Target, an ATP-binding protein from Actinomycetes (possibly a single domain of it): MGPHGDSDSRAHPPPDGYLTRAGYALDGGPGCISDARHHATAFLDDARAAHHLTVSERARDLTELVVSELVTNALKYAPGPVLMELCVSTESVDVVVWDSDPTVPAALAFDPGRIGRHGMEIVRAVTTGLFVEQEPIGKRITARIALTGAPSLA

Starting design, a 65-residue minibinder: SSAEEAFRTWHRLAGMVLKVNHKLRKAKKAGASDDEIEALKSKIKRLLAQMRKVAKLYSGTLNAQ

Modelled complex:
């Protein structure tokens, strides 16, 4: 039997009971990705102060990276507004990005790693969970990042 | 609570934005007039502004004493 974390962490839905969360409505124009990164930095700073959380510098850097990759991916598939939600628990932060493309490209429907090839491979490698939910209009991607520690096997 | 109601409103508005953006993408593909395209873009801008106002309300609640 292989390690359990890889098969379990990638498929799990986000936990209930977030300590705090914030929603951001991005117009998809120039500077949108930079704005999203600044929102994420501010969100983690606020959450750390309000809830006395430990947030490693690695977690901050990874959150900015994941935000950049997910927003970039959303803009490639569905130009226009990008809806982002940041949700923090005691051990993790979830980055949730929605776009208005109702279908995953047919050639890539069976393999999430083929959607936004380099970006989604990076997201999968640095997160403890990656979850994609299709909506009747658009889709929602959730990436979970540990607030402390590095993956022991990674 | 009032923070949860604001967050649910944000999610409802999000669904409306996605729906209007879908209409916009279909209109562009169908060769709709510039006026029709701008009307849909304007509706999206108004909805996004509403979402940002709602987000400030629940963010302010989290920071308020």
């Amino acid at each position: 039997m292989g390690p359990h974390g890889d098969s379990d962490s990638r498929a799990h839905p986000p936990p209930d009971g977030y300590l705090t969360r914030a929603g951001y409505a991005l117009d998809g124009g120039p500077g949108c990705i930079s704005d999203a990164r600044h929102h994420a930095t501010a969100f983690l700073d606020d959450a750390r102060a309000a809830h006395h959380l430990t947030v490693s510098e690695r977690a901050r850097d990874l959150t900015e990276l994941v935000v950049s990759e997910l927003v970039t991916n959303a803009l490639k598939y569905a130009p226009g507004p990008v809806l982002m939600e940041l949700c923090v628990s005691t051990e993790s932060v979830d980055v949730v990005v929605w776009d208005s493309d109702p279908t995953v490209p047919a050639a890539l429907a069976f393999d999430p790693g083929r959607i936004g090839r380099h970006g989604m491979e990076i997201v999968r490698a640095v997160t403890t969970g990656l979850f994609v939910e299709q909506e009747p209009i658009g889709k929602r991607i959730t990436a979970r990042i540990a607030l402390t520690g590095a993956p022991s096997l990674a | 609570s009032s923070a949860e109601e604001a967050f649910r409103t944000w999610h409802r508005l999000a669904g409306m934005v996605l729906k209007v953006n879908h209409k916009l993408r279909k209109a562009k593909k169908a060769g709709a007039s510039d006026d029709e395209i701008e009307a849909l873009k304007s509706k999206i801008k108004r909805l996004l502004a509403q979402m940002r106002k709602v987000a400030k309300l629940y963010s302010g609640t989290l920071n308020a004493q």

The site was a largely nonpolar patch of target strands around Ala25, Leu83 and Trp98, bordered by the charged Arg21 and Glu85 and by loops carrying Pro81 and Ser100. The binder's first helix supplied most of the starting contacts, while its second met the target from Ala22 to Asp27. All structures and binding effects here were computed and would need confirming by experiment.

## Variant 1

Mutating binder histidine 11 to lysine and asparagine 21 to histidine gave a variant predicted to bind more strongly than the starting design. Lys11 replaced a hydrogen bond to target Glu85 with a salt bridge, giving up packing on Trp98. His21 kept the asparagine's contacts with target Pro81 and Ser100, while its larger ring reached Ala78 and Gly80 and hydrogen-bonded to the Pro79 backbone. Either mutation could have helped, and both were carried forward.

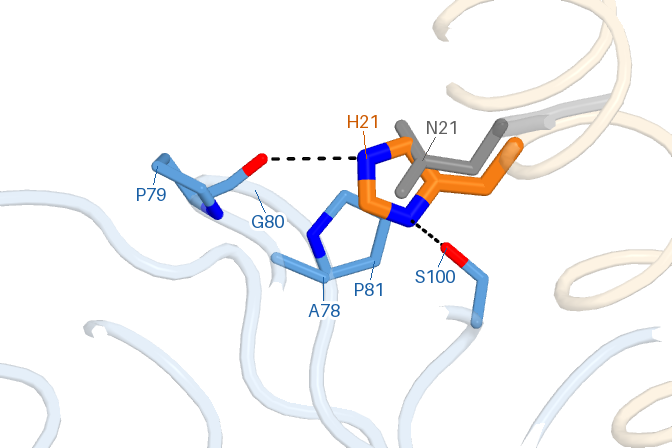
Binder asparagine 21 to histidine, with the old side chain gray, the new one orange, and target Ala78, Pro79, Gly80, Pro81 and Ser100 blue. These views use one predicted model apiece and draw its polar contacts as dashes; the description keeps to bonds found in a majority of the models.

## Variant 2

Valine 17 to leucine with leucine 18 to phenylalanine was a large predicted loss for binding. Val17 had rested on target Pro81, and Leu18 among Leu83, Trp98, Asp99, Ser100 and Ile137. The variant could not be placed reliably, perhaps because this snug region had no room for larger side chains.

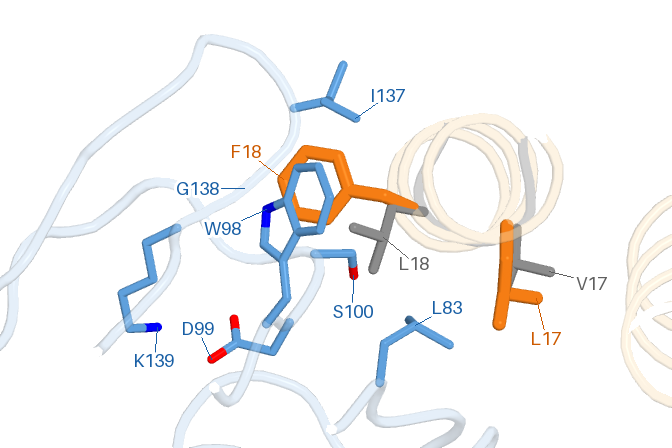
Valine 17 to leucine and leucine 18 to phenylalanine, overlaid on the earlier pose near target Leu83, Trp98 and Ser100.

## Variant 3

With phenylalanine 7 to leucine and tyrosine 58 to glutamate applied, modelled binding was sharply reduced. Both rings had touched target Ala22, with Phe7 also against Arg21 and Tyr58 hydrogen-bonded to the Gly23 backbone. Neither replacement held a lasting contact and the binder shifted, suggesting that one or both rings had anchored this end.

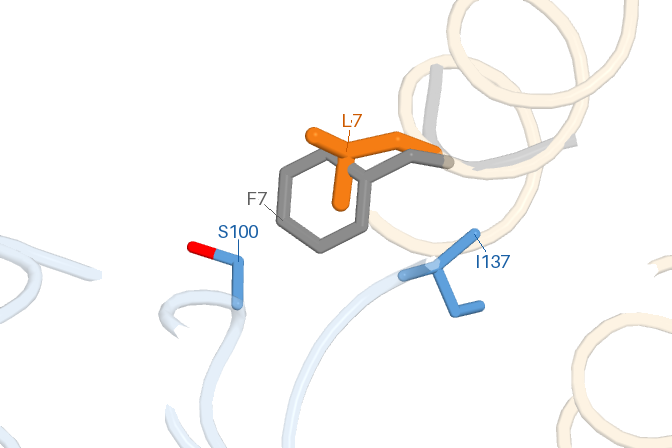
Phenylalanine 7 to leucine, with the old binder superimposed on the new pose and target Ser100 and Ile137 drawn.

## Variant 4

As a result of leucine 62 to isoleucine and asparagine 63 to threonine, predicted affinity was lost. These tail residues had only brushed the target. Ile62 now packed on target Asp46 and Thr63 made no regular contact. Farther off, binder His22 and Arg25 lost hydrogen bonds to the backbone of target Ser100 and Tyr77, respectively, which may have mattered more.

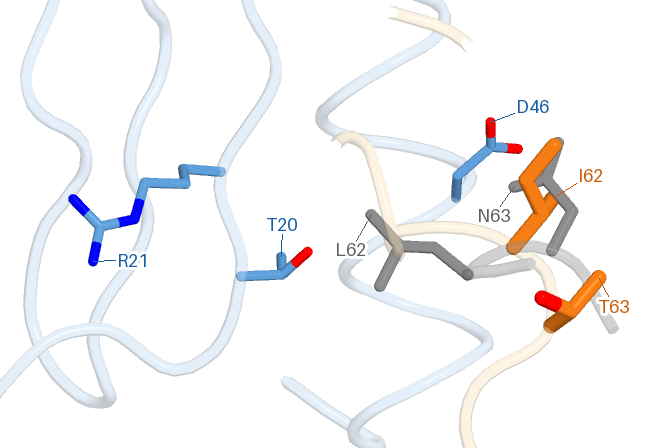
Leucine 62 to isoleucine and asparagine 63 to threonine, near target Thr20, Arg21 and Asp46.

## Variant 5

The variant combining phenylalanine 7 to arginine and lysine 19 to serine was predicted to bind far less strongly than the running best. No dependable pose emerged. Phe7 had packed on target Arg21 and Ala22, whereas Lys19 had only grazed Ile137, and these contacts did not reveal which mutation was responsible.

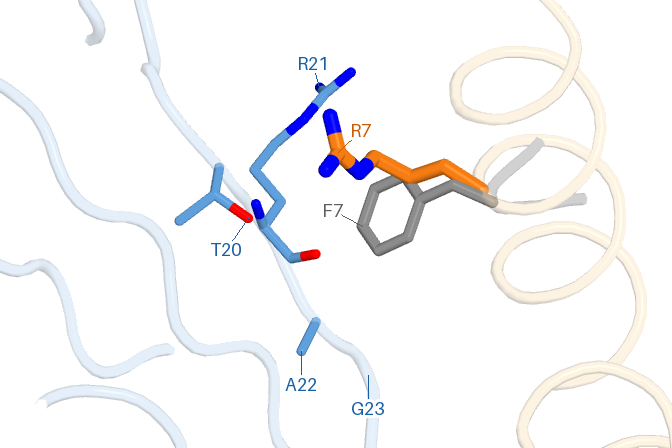
Phenylalanine 7 to arginine, overlaid on the earlier pose beside target Arg21 and Ala22.

## Variant 6

Tryptophan 10 to phenylalanine with leucine 62 to glutamine was a heavy loss for computed binding, leaving the binder's position uncertain. Trp10 had covered target Gly23 and Tyr24, while Leu62 had scarcely reached Thr20 and Arg21. Glycine leaves a strand's surface open to a broad ring, and phenylalanine may have covered too little of it.

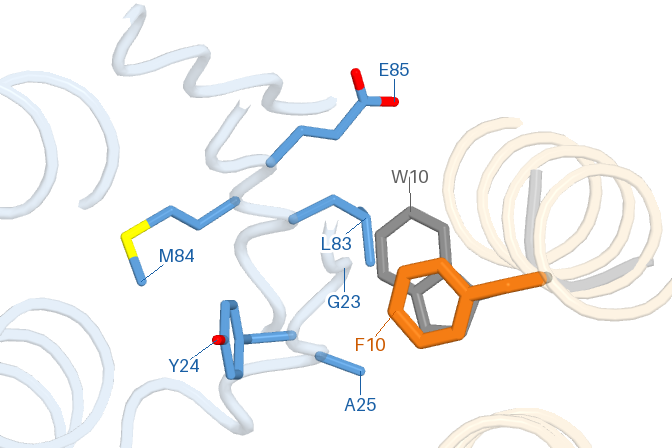
Tryptophan 10 to phenylalanine, overlaid on the earlier pose near target Gly23, Tyr24 and Leu83.

## Variant 7

With alanine 14 to leucine and histidine 22 to tryptophan applied, binding was expected to fall steeply. Ala14 had sat against target Leu83, and His22 had packed on Ile137 and hydrogen-bonded to the Ser100 backbone. No convincing pose was found, possibly because extra bulk held the helix off the target.

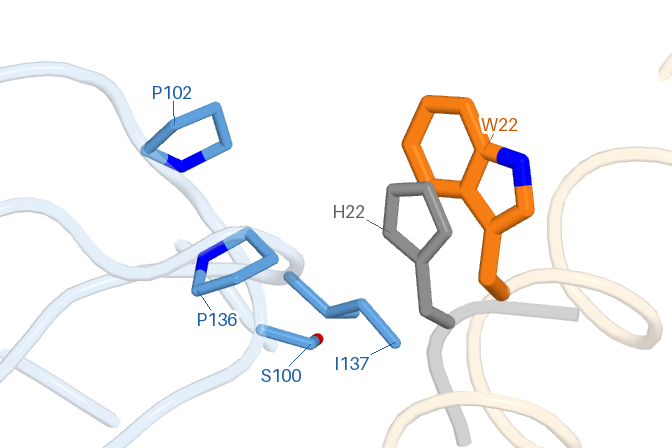
Histidine 22 to tryptophan, near target Ser100, Pro102 and Ile137.

## Variant 8

Tryptophan 10 to glutamine and histidine 21 to phenylalanine cost a great deal of predicted affinity, and the model settled on no clear pose. Glutamine removed the ring over target Gly23 and Tyr24, while phenylalanine could not form histidine's hydrogen bonds to Pro79 and Ser100. Either loss might have been enough.

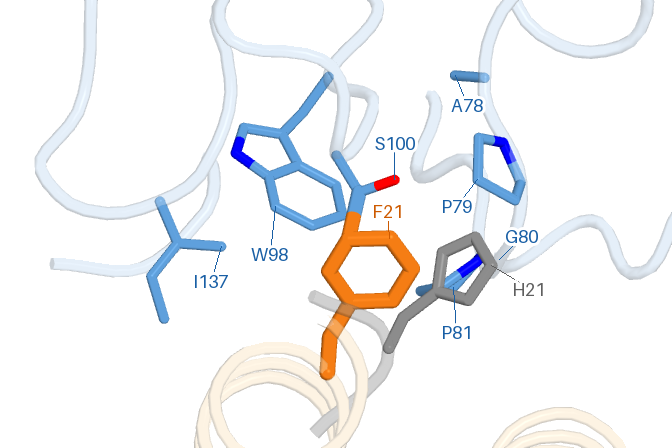
Histidine 21 to phenylalanine, beside target Pro79, Pro81 and Ser100.

## Variant 9

The variant with lysine 19 to leucine and histidine 22 to phenylalanine bound much more weakly than the running best in the model. Leu19 packed on target Ile137, which the lysine had only skimmed. Phe22, however, lost histidine's hydrogen bond to the Ser100 backbone and made only faint contact there and at Ile137. A more nonpolar surface seemed a poor match for this partly polar edge.

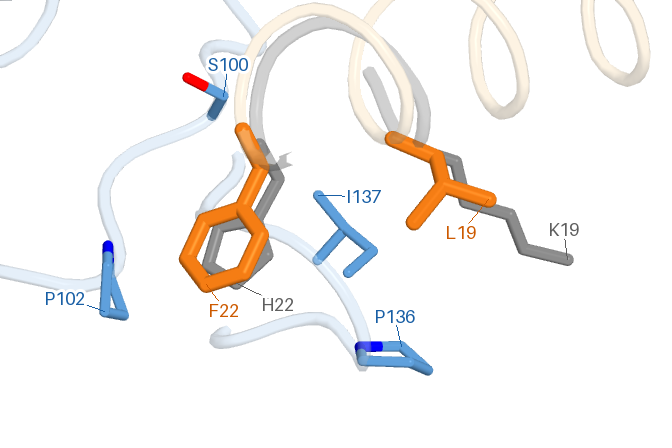
Lysine 19 to leucine and histidine 22 to phenylalanine, near target Ser100 and Ile137.

## Variant 10

Phenylalanine 7 to arginine with glycine 15 to phenylalanine was a predicted gain for binding. Arg7 still packed on target Arg21, despite their like charges, and formed a salt bridge with Glu85, while binder Lys11 lost its own. Binder His22 also lost its hydrogen bond. Phe15 made no sustained target contact, though replacing glycine may have steadied the helix.

Since Arg7 also appeared in variant 5, either Ser19 was harmful there or Phe15 was decisive here. Both mutations joined the running best.

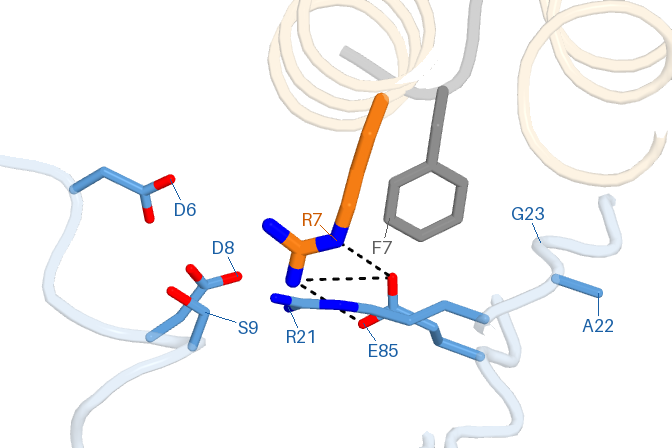
Phenylalanine 7 to arginine, with target Arg21, Ala22 and Glu85.

## Variant 11

With lysine 11 to isoleucine and methionine 51 to tryptophan applied, modelled binding was greatly reduced and no trustworthy pose remained. Lys11 had no persistent target contact by then, but Met51 had packed on target Ala25 and Leu83. A rigid, bulky tryptophan may not have fitted there.

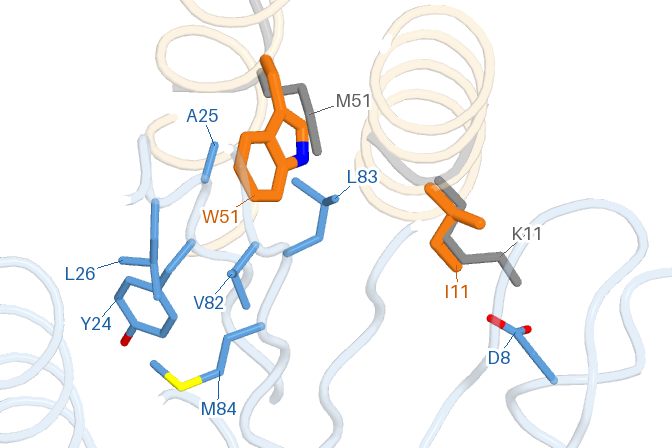
Lysine 11 to isoleucine and methionine 51 to tryptophan, overlaid on the earlier pose near target Ala25 and Leu83.

## Variant 12

As a result of arginine 7 to valine and leucine 48 to lysine, much predicted affinity was lost, along with any well-defined pose. Valine could not replace the salt bridge to target Glu85. Leu48 had packed on target Ala25, Asp27 and Pro81, a mostly nonpolar spot that probably disfavored a charge, even with the aspartate nearby.

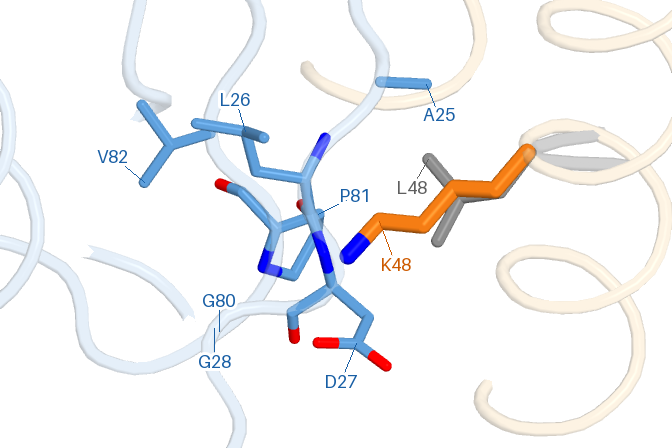
Leucine 48 to lysine, overlaid on the earlier pose near target Ala25, Asp27 and Pro81.

## Variant 13

The variant carrying arginine 8 to lysine and arginine 52 to lysine was predicted to bind about as strongly as the running best. Position 8 stayed clear of the target. Lys52 lost arginine's hydrogen bond to the target Ala25 backbone and touched that residue only lightly, so the bond appeared dispensable. Neither mutation was kept.

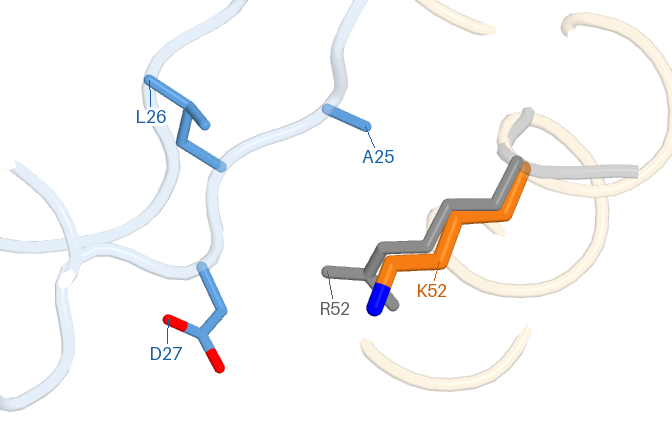
Arginine 52 to lysine, beside target Ala25, Leu26 and Asp27.

## Variant 14

Arginine 7 to tyrosine with methionine 51 to lysine was a major loss for predicted binding, with no credible pose. Tyrosine gave up the salt bridge to target Glu85, although a ring at this position had served earlier designs. Lysine brought a charge to where methionine had met target Ala25 and Leu83, plausibly the greater cost.

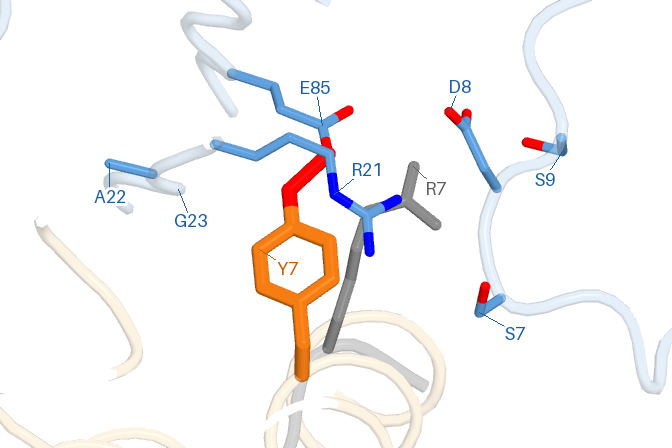
Arginine 7 to tyrosine, near target Arg21 and Glu85.

## Variant 15

With methionine 51 to alanine and leucine 62 to glutamine applied, computed binding was enhanced. Ala51 barely reached target Ala25 and left Leu83, on which binder Trp10 now packed. The smaller side chain may have let the tryptophan settle closer. Position 62 made no stable contact before or after, and its glutamine being tolerated here cast further suspicion on Phe10 in variant 6. Both mutations were carried forward.

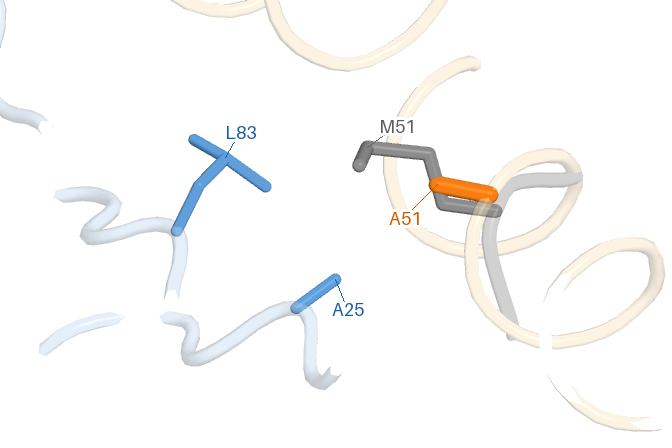
Methionine 51 to alanine, with target Ala25 and Leu83.

## Variant 16

Arginine 52 to methionine and tyrosine 58 to glutamate led to a steep drop in predicted affinity. Met52 still packed on target Ala25 but lost the backbone hydrogen bond, a loss tolerated in variant 13. Tyr58 had lain along target Arg21, Ala22 and Gly23, hydrogen-bonding to the Gly23 backbone and Glu85, whereas Glu58 hardly touched that strand. Losing the tyrosine, as in variant 3, was the likelier cause.

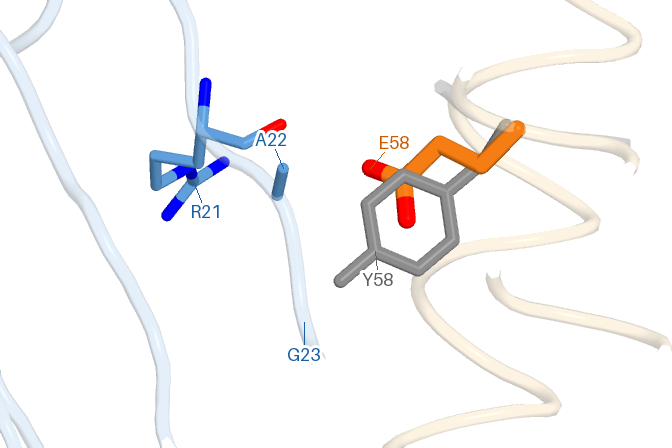
Tyrosine 58 to glutamate, with the old binder superimposed on the new pose near target Arg21, Ala22 and Gly23.

## The overall best

Variant 15 was the best design, predicted to bind far better than the start and with a confidently modelled interface. It carried Arg7, Lys11, Phe15, His21, Ala51 and Gln62.

Final sequence: SSAEEARRTWKRLAFMVLKVHHKLRKAKKAGASDDEIEALKSKIKRLLAQARKVAKLYSGTQNAQ

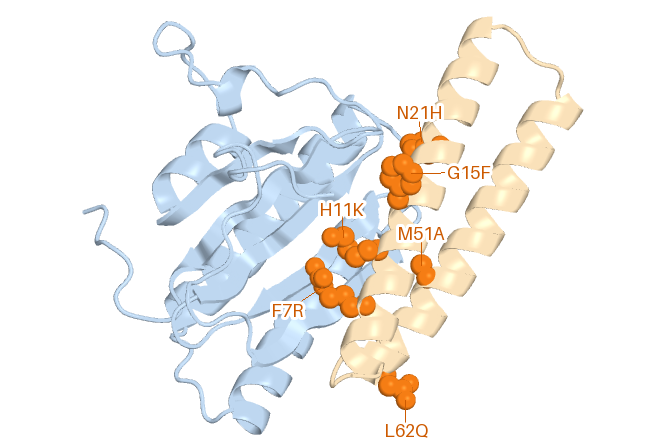
The final complex, with the target pale blue, the binder pale orange and side chains that differ from the start as orange spheres.

## What the target wanted

Mutations came in pairs, so preferences at single positions remained inferences. At the center, the predictions favored nonpolar binder residues of well-matched size: broad Trp10 over target Gly23, Tyr24, Leu83 and Trp98, small Ala14 against Leu83, and Val17, Leu18 and Leu48 around Pro81 and Leu83. Position 51 did best with alanine.

At the edges, they favored side chains that both packed and made polar contacts. Binder Arg7 paired with target Glu85, and Tyr58 lay along Arg21 to Gly23. Binder His21 hydrogen-bonded to target Pro79 and Ser100, and Arg25 formed a salt bridge with Asp101.

The changes to avoid, going by the predictions, were added bulk at binder positions 14, 17, 18, 22 and 51, lysine at 48 or 51, and replacement of Trp10 or Tyr58 with anything smaller.